Antibody mutations against a YkgJ family cysteine cluster protein

The target was a YkgJ family cysteine cluster protein from Euryarchaeota.

Target sequence: MYLSPLNLIPWKKIESWACVHCGKCCSSYDIPVTFEEEERLKKYGNVFKKAKIGLYLRKKKGKCVFWRKNRGCTIYAERPKACRSYPFYVRKEGEEDAYFDGFFIYIDAECRGINKGDPNSLLQWIKYAIEIKNS

Starting Fv, numbered sequentially along each chain: VH: EVQLVQSGAEVKKPGSSVKVSCKASGYTFDFNAMHWVRQAPGQGLEWIGYIFPYRGTIKYAQKFQGRVTLTSDKSTSTAYMELSSLRSEDTAVYYCARNLDFTGSFGVWGQGTTVTVSS VL: DIQMTQSPSSLSASVGDRVTITCRASEHIESLFSWYQQKPGKVPKLLIYNAFILLEGVPSRFSGSGSGTDFTLTISSLQPEDVATYYCQHDYRTPLTFGQGTRLEIK

A model of the two together, with the target as the first chain:
């Protein structure tokens, strides 16, 4: 469940992207968890929230249970698919400015990582998001 | 294995131009930006700019705007840096560099091209 | 543009000493930050990226820390082969800029 509507822009509209570990997405979005991810993460204890449709990471004081100020995500390497692919949204239809390799790639304009990092990294992150979608 | 091989040393007179090449291998040339960095004798590293062939984008540091031209040739996997109106303070080693994947950190460097500007 | 200021400009230390070099960014750059080593007559070599991740093959005596504006490179026990100039760099946004360098020598 989002606090505000997604503002998606085509990937060709930005120069670069890198995660800046700000935690904004950890507070702004409900993070869905797959069955595999539940099995992998249940070792951390009471970290899930059951909703009408599926399972989500629990929030503490409005932020993801795994997020810590001045540390970022405490499970960064083990993040759910939803977190690993964010801010990229992979579609099968879209605008010409979103086209890449048979897919249409959109980016959440609210992500603070937009136009951060080296321009080379953007295509690498897009390919990673496509890979996650197909897994 | 990613490799960057640069053209040989150049001696130039003030007011002339120099064109340094950087031939890349071991990766898909178009899908990576190529950065250029220089180092004057006894001095630090100075970023010049980048060219990104796939997107067709080029950026220059403000100091070099108007004097530097970055180009590339997809068919030979070669990037070029041309610096015009040379001055003695342009005497430096010029490097091409490529980012470590998923970062803006320069993981692979060319061997460097020494450009000497003297009368 | 983001300026990177290193301290000290140079230092001498004995083999086995703990050495610390700092770098300050003129704005908050999170952890988008790298350290390089350049030995005399050689090309620069990446040591650390994302402020704290050692590149494969870099000796474990090297470490990086910091985020935001203040960053530190530490050599836990200085070795003779660590004689070099060290540079910091940010990759927060273009233009990508380097610190002015820190020359490290053995006493």
């Amino acid at each position: 469940m989002y606090l505000s509507p997604l503002n998606l822009i085509p990937w060709k509209k930005i120069e670069s992207w890198a995660c800046v570990h700000c935690g904004k997405c950890c507070s702004s979005y409900d993070i869905p968890v797959t069955f595999e991810e539940e099995e992998r993460l249940k070792k951390y204890g009471n970290v899930f929230k059951k909703a009408k449709i599926g399972l989500y990471l629990r929030k503490k004081k409005g932020k993801c249970v795994f997020w810590r100020k001045n540390r970022g995500c405490t499970i960064y390497a083990e993040r759910p698919k939803a977190c690993r692919s964010y801010p990229f949204y992979v579609r099968k239809e879209g605008e010409e400015d979103a086209y890449f390799d048979g897919f249409f790639i959109y980016i959440d304009a609210e992500c603070r990582g937009i136009n951060k990092g080296d321009p080379n990294s953007l295509l690498q992150w897009i390919k990673y998001a496509i890979e996650i979608k197909n897994s | 294995e990613v490799q960057l091989v640069q053209s040989g040393a150049e001696v130039k007179k003030p007011g002339s131009s120099v064109k340094v090449s950087c031939k890349a291998s071991g990766y898909t040339f178009d899908f990576n930006a190529m950065h250029w960095v220089r180092q004057a004798p006894g001095q630090g590293l100075e970023w010049i700019g980048y060219i990104f062939p796939y997107r067709g984008t080029i950026k220059y540091a403000q100091k070099f705007q108007g004097r530097v031209t970055l180009t590339s040739d997809k068919s030979t996997s070669t990037a070029y840096m041309e610096l015009s109106s040379l001055r003695s303070e342009d005497t430096a080693v010029y490097y091409c560099a490529r980012n470590l994947d998923f970062t803006g950190s320069f993981g692979v460097w060319g061997q460097g091209t020494t450009v000497t500007v003297s009368s | 543009d983001i300026q990177m200021t290193q301290s000290p400009s140079s230092l001498s230390a004995s083999v086995g000493d703990r050495v610390t070099i700092t770098c300050r960014a003129s704005e908050h750059i999170e952890s988008l930050f790298s350290w390089y080593q350049q030995k005399p007559g050689k090309v620069p070599k990446l040591l650390i990226y994302n402020a704290f991740i050692l590149l494969e093959g870099v000796p474990s005596r090297f470490s990086g820390s910091g985020s935001g504006t203040d960053f530190t490179l530490t050599i836990s026990s200085l070795q003779p082969e660590d004689v070099a100039t060290y540079y910091c760099q940010h990759d927060y946004r273009t233009p990508l800029t380097f610190g002015q360098g820190t020359r490290l020598e053995i006493k």

All structures and effects on binding described here were computed, and none was observed in an experiment.

1. With VH T103E, in CDR-H3, the modelled interface deteriorated relative to the starting design. VH T103 had hydrogen-bonded to target S121 through its backbone, whereas the glutamate variant could not be placed reliably on the target. A backbone bond does not require threonine, so the old contact does not explain the result. The added negative charge or a change in loop shape may have been responsible. The starting design remained the running best.

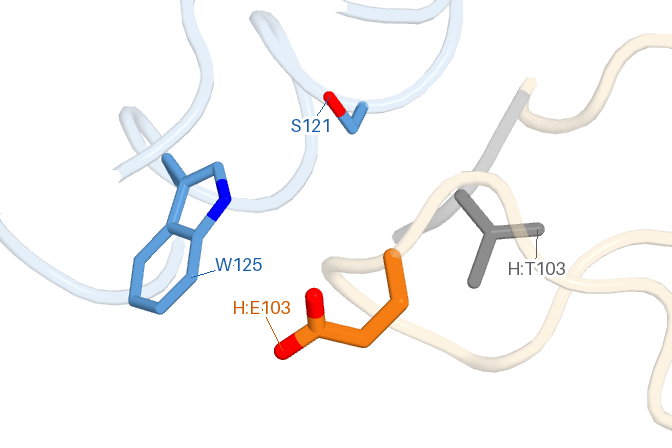
VH T103E near target S121 and W125, with the old side chain in gray, the new one in orange and target residues in blue. Here and below, any dashes link polar atoms that lie close in one sampled model; some don't hold up in repeat predictions, and the text doesn't count them.

2. VH A33T, in CDR-H1, was predicted to boost binding greatly. The alanine had only grazed target N120. Threonine hydrogen-bonded to target D118 and N120 and packed against D118 and P119, where a target loop runs into a helix. Its hydroxyl can both donate and accept hydrogen bonds, and its methyl group adds a little packing surface, which probably suited this tight, polar spot. Contacts also appeared farther away: VL L32 met target V20, while VL N50 and VL F52 engaged target H21. The mutation was carried forward in the new running best.

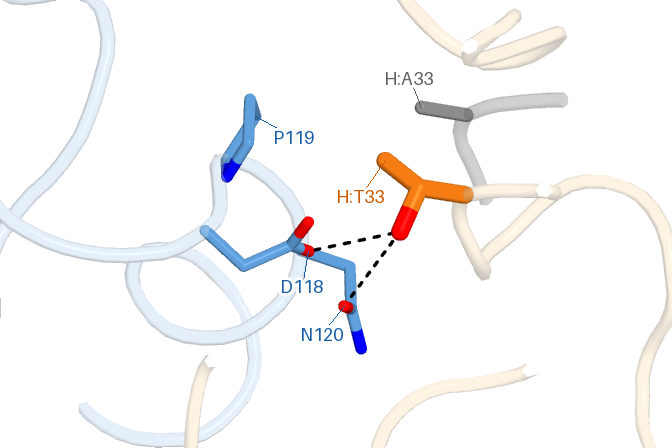
VH A33T beside target D118, P119 and N120.

3. VH D101S, in CDR-H3, was predicted to diminish binding. The aspartate had packed against target Q124 and hydrogen-bonded to it, but serine hardly reached that residue. A carboxylate is a good acceptor for a glutamine amide, and the shorter serine was apparently a poor substitute. New hydrogen bonds from VH N32 to target Q124 and from the VH F102 backbone to target W125 did not make up the difference, so the aspartate stayed.

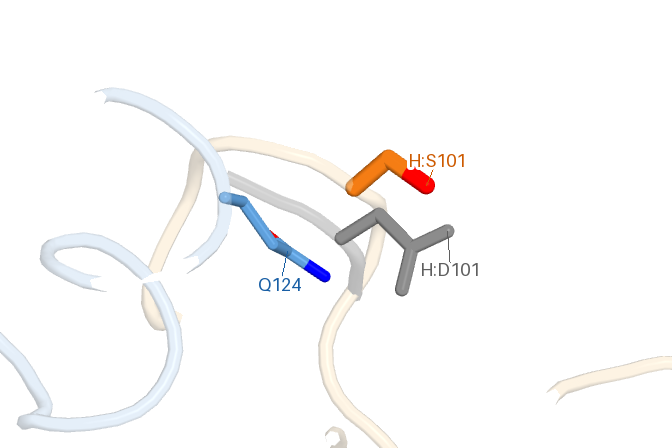
VH D101S beside target Q124.

4. When VH D101T in CDR-H3 was paired with VL F52V in CDR-L2, the modelled interface deteriorated sharply. In the running best, VH D101 bonded to target Q124 and the VL F52 ring lay against target H21 and R71. The variant had no dependable pose from which to read new contacts. Threonine, like serine, lacks the carboxylate, and valine offers much less surface than an aromatic ring. Either loss could have mattered, and neither mutation was kept.

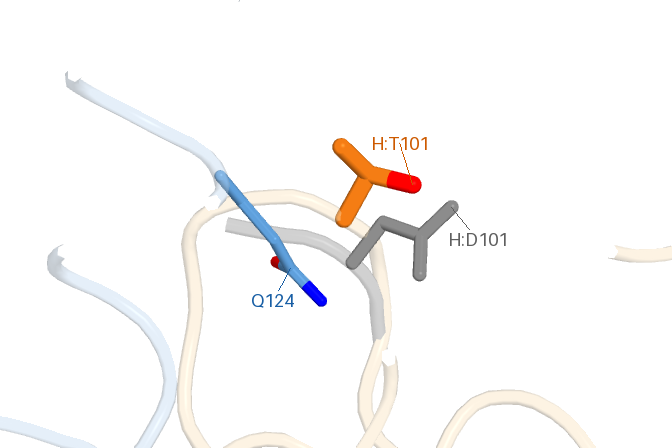
VH D101T beside target Q124.

5. VH F52T, in CDR-H2, was predicted to diminish binding substantially. The phenylalanine had covered target P119, N120 and L123 at the start of the helix, while threonine made only a glancing contact with P119. VH T33 also lost its hold on target D118, despite small gains elsewhere. Proline and leucine present nonpolar surfaces that suit a broad ring, so the likely problem was that a small polar side chain left them uncovered. The running best was unchanged.

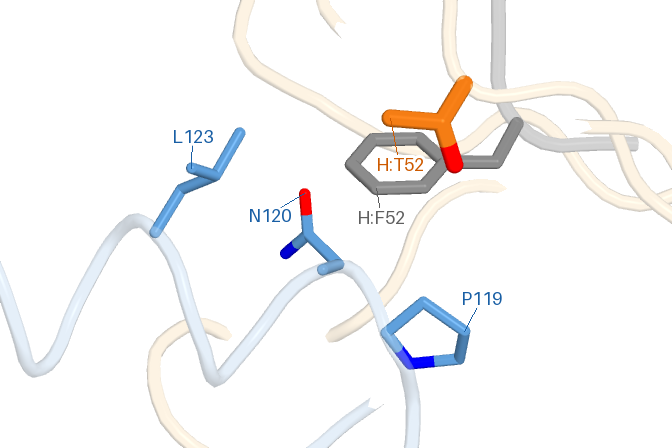
VH F52T with target P119, N120 and L123.

6. This trial combined VH N32D in CDR-H1, VH Y54N in CDR-H2 and VL D91N in CDR-L3, and the modelled interface deteriorated severely. Beforehand, VH N32 had hydrogen-bonded to target N120, VH Y54 had rested on target L123, and VL D91 had shared a backbone hydrogen bond with target G117. No trustworthy complex emerged afterwards. The mutations removed an amide donor, an aromatic ring and a negative charge, respectively, but their effects could not be separated. The set was dropped.

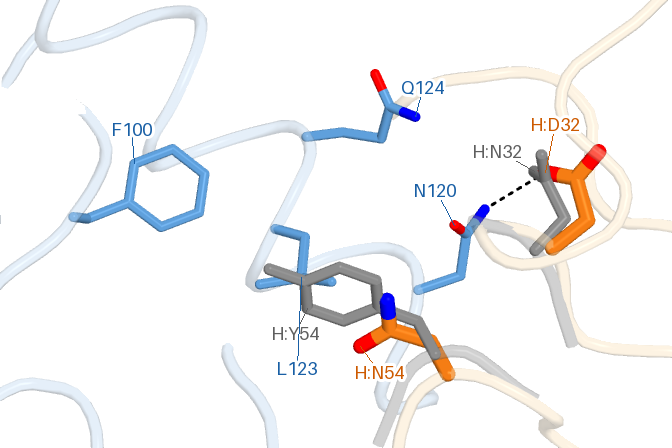
VH N32D and VH Y54N with target F100, N120, L123 and Q124.

7. Together, VH F52R in CDR-H2, VH F102Y in CDR-H3 and VL N50H in CDR-L2 were predicted to diminish binding greatly. The original residues had served separate patches: VH F52 covered target P119, N120 and L123, VH F102 packed against target Q124, W125 and Y128, and VL N50 bonded to target H21. The variant's position on the target was too uncertain to interpret. Putting a charged arginine over a largely nonpolar patch was a plausible cause, although the added tyrosine hydroxyl or the bulkier histidine could also have interfered. None was carried forward.

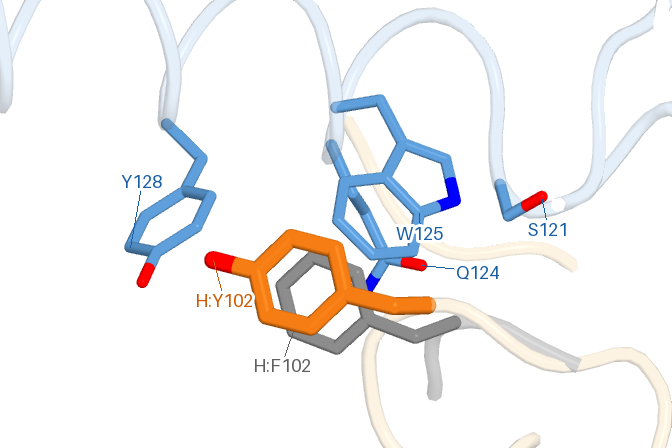
VH F102Y with target S121, Q124, W125 and Y128.

8. The modelled interface deteriorated markedly with VH T33I in CDR-H1, VH R55P in CDR-H2 and VL L32R in CDR-L1. VH T33 had bonded to target D118 and N120, VH R55 to the backbone of target K12, I14 and E15, and VL L32 had packed against target A18, V20 and K116. There was no reliable pose for the variant, but each change had a possible chemical cost. Isoleucine has no hydroxyl, proline cannot donate hydrogen bonds, and arginine would bring positive charge near a target lysine. The running best stayed as it was.

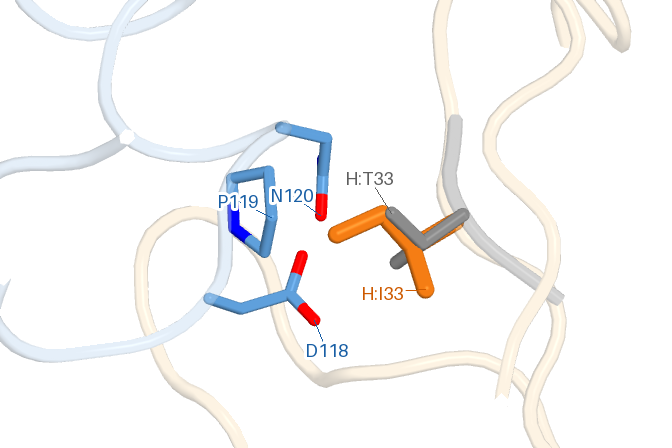
VH T33I, laid onto the earlier design's pose, with target D118, P119 and N120.

9. VH F52D in CDR-H2, VH D101S in CDR-H3 and VL D91Q in CDR-L3 were jointly predicted to diminish binding by a wide margin. Aspartate at VH 52 gave up the ring's packing on target P119 and N120 and only brushed L123. Serine at VH 101 again lost the hydrogen bond to target Q124, while VL Q91 preserved the backbone bond to target G117. The drop exceeded that for VH D101S alone, and in light of trial 5 the missing ring was the likeliest extra cost. These mutations were discarded.

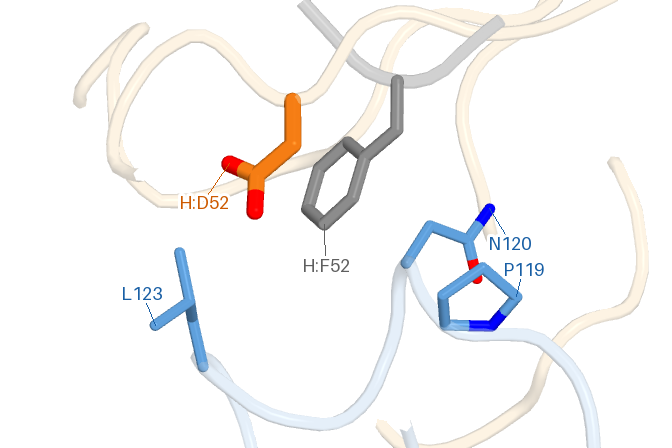
VH F52D with target P119, N120 and L123.

10. With VH R55M in CDR-H2, VH F102L in CDR-H3 and VL L32Y in CDR-L1, the modelled interface deteriorated heavily. VH R55 had bonded to the target backbone at K12, I14 and E15, VH F102 had lain along target Q124, W125 and Y128, and VL L32 had sat against target A18, V20 and K116. The variant yielded no credible pose. Methionine is long, but it cannot replace arginine's hydrogen bonds to backbone carbonyls. The smaller leucine and larger tyrosine might also have fitted poorly, so the cause remained open. The running best was retained.

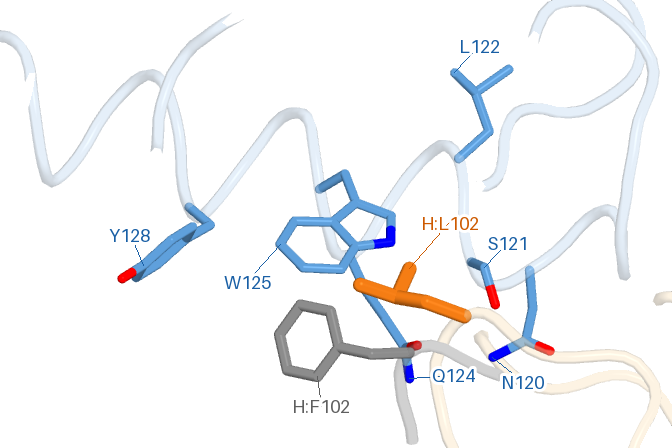
VH F102L, laid onto the earlier design's pose, with target N120, S121, L122, Q124, W125 and Y128.

11. With VH F31D in CDR-H1 and VH G104N in CDR-H3, the modelled interface improved. In the running best, VH F31 had only skimmed target N120, L123 and K127, whereas aspartate packed against L123 and formed a salt bridge with K127. VH G104 had scarcely touched target D118, and asparagine now bonded to that residue's backbone and packed against target G117. Nearby contacts shifted too, with VH H35 taking over packing on D118 from VH T33 and N99. Both mutations turned a marginal contact into a specific polar one, so either or both may have helped. The pair joined the running best.

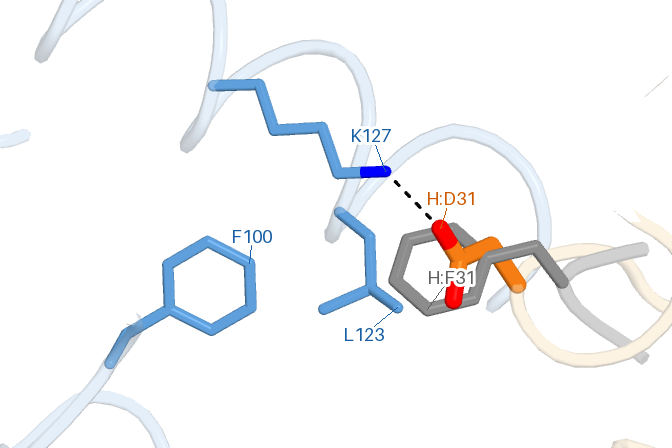
VH F31D with target F100, L123 and K127.

12. The combination of VH T103K in CDR-H3, VL S31F in CDR-L1 and VL I53R in CDR-L2 was predicted to boost binding. VL S31 had been barely within reach of target V20 and H21, while phenylalanine packed against H21, N70 and R71. An aromatic face can lie well against histidine and arginine, which made this the most visible gain. VH 103 went from faint contact with target N120 and S121 to no persistent contact, and VL 53 went from none to a light touch on target C73 and Y76. The phenylalanine was not tested alone, and the added positive charges could have acted indirectly. All three were carried into the running best.

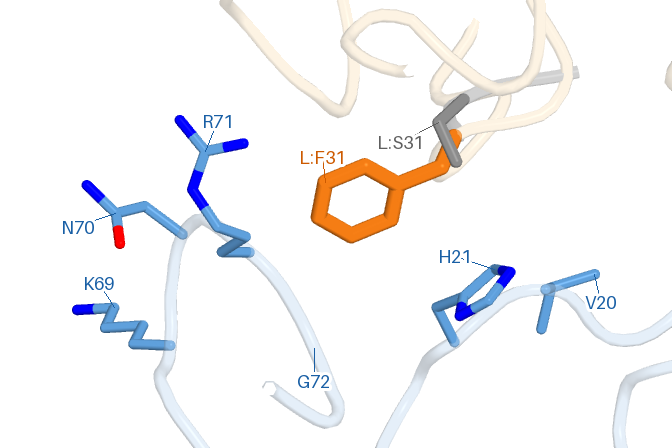
VL S31F with target V20, H21, K69, N70, R71 and G72.

13. After VH F102L in CDR-H3, VL F52L in CDR-L2 and VL D91L in CDR-L3 were introduced, the modelled interface deteriorated. VH L102 kept the packing on target Q124, W125 and Y128 and the backbone bond to Q124, and VL L52 still touched target R71. VL L91, however, lost the backbone bond to target G117. Elsewhere, VH T33 lost a hydrogen bond to target N120 and VH F52 stopped packing on it. A slight shift along this target segment may have been to blame, but it could not be assigned to one mutation. The leucines were not kept.

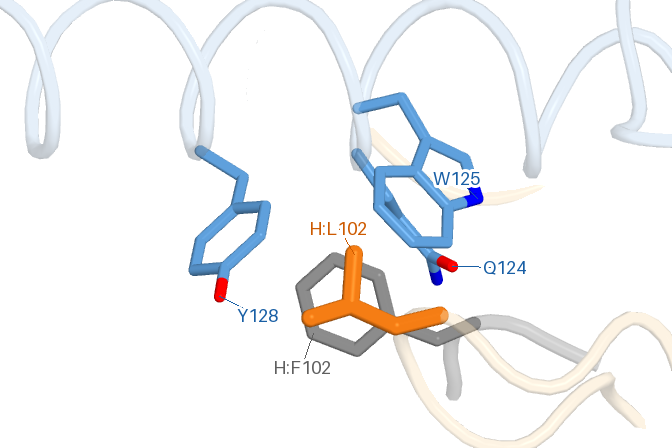
VH F102L with target Q124, W125 and Y128.

14. VH F52S, in CDR-H2, was predicted to diminish binding sharply. The ring had packed against target P119 and N120, and serine retained only a trace of contact with P119. VH T33 also lost its packing on P119 and its hydrogen bonds to N120. As in trial 5, removing the ring disturbed the threonine, suggesting that VH F52 both covered the target and helped hold it against CDR-H1. Phenylalanine stayed in the running best.

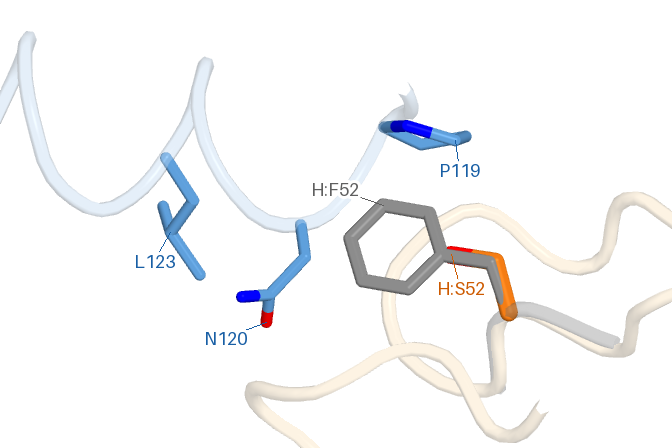
VH F52S with target P119, N120 and L123.

15. With VH F102W, in CDR-H3, the modelled interface deteriorated. Tryptophan packed against target Q124, W125 and Y128 as phenylalanine had, but the backbone hydrogen bond to Q124 disappeared. VH T33 gained a bond to the target N120 backbone and lost its packing on P119. The larger ring reached no new partners and may have nudged the loop out of position. The mutation was not carried forward.

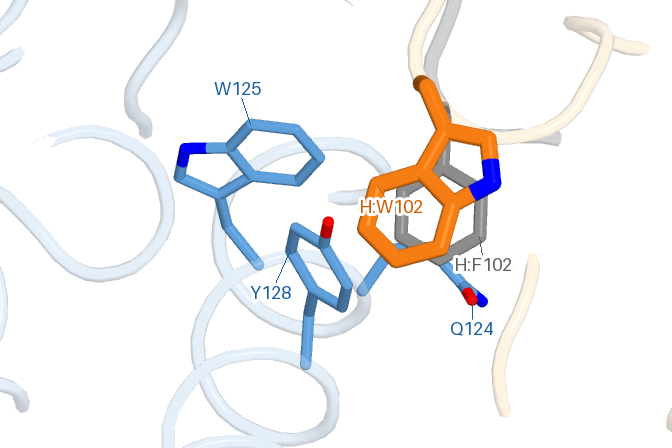
VH F102W with target Q124, W125 and Y128.

The best design overall came from trial 12 and carried VH F31D, A33T, T103K and G104N, plus VL S31F and I53R. Its modelled interface was much improved over the start, and its pose was predicted with confidence.

Final sequence: VH: EVQLVQSGAEVKKPGSSVKVSCKASGYTFDDNTMHWVRQAPGQGLEWIGYIFPYRGTIKYAQKFQGRVTLTSDKSTSTAYMELSSLRSEDTAVYYCARNLDFKNSFGVWGQGTTVTVSS VL: DIQMTQSPSSLSASVGDRVTITCRASEHIEFLFSWYQQKPGKVPKLLIYNAFRLLEGVPSRFSGSGSGTDFTLTISSLQPEDVATYYCQHDYRTPLTFGQGTRLEIK

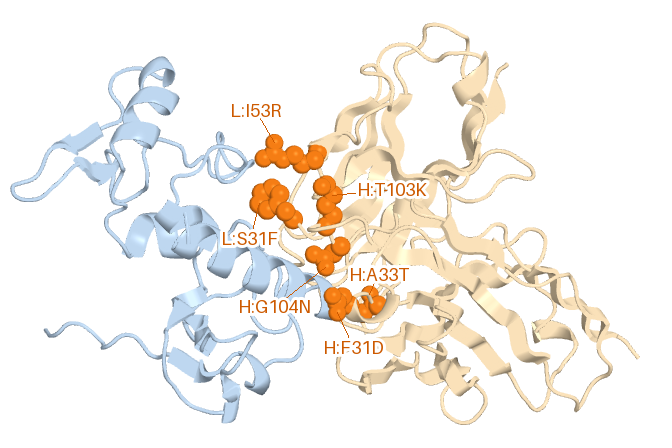
The whole final complex, with the target in pale blue, the binder in pale orange and side chains that differ from the start as orange spheres.

For this target, the predictions favor a binder centred on target G117 to Y128. The clearest preferences, from single mutations, are a small hydrogen-bonding threonine at VH 33 for target D118 and N120, a phenylalanine at VH 52 over P119 and N120, an aspartate at VH 101 for Q124, and a phenylalanine at VH 102 against Q124, W125 and Y128. With support only from combined mutations, they also favor an acid at VH 31 facing target K127, an amide at VH 104 for the D118 backbone, and an aromatic ring at VL 31 against H21, N70 and R71.

Around that core, the best model retains VH H35 and N99 on target D118, VH R55 on the backbone of K12 and I14, VH K59 paired with E15, VL L32 on A18 and V20, VL N50 on H21, and backbone bonds from VL D91 and Y92 to G117. The predictions argue against small polar residues at VH 52, serine at VH 101, tryptophan at VH 102 and glutamate at VH 103. They also discourage replacing several established contact residues at once, which often left no reliable pose.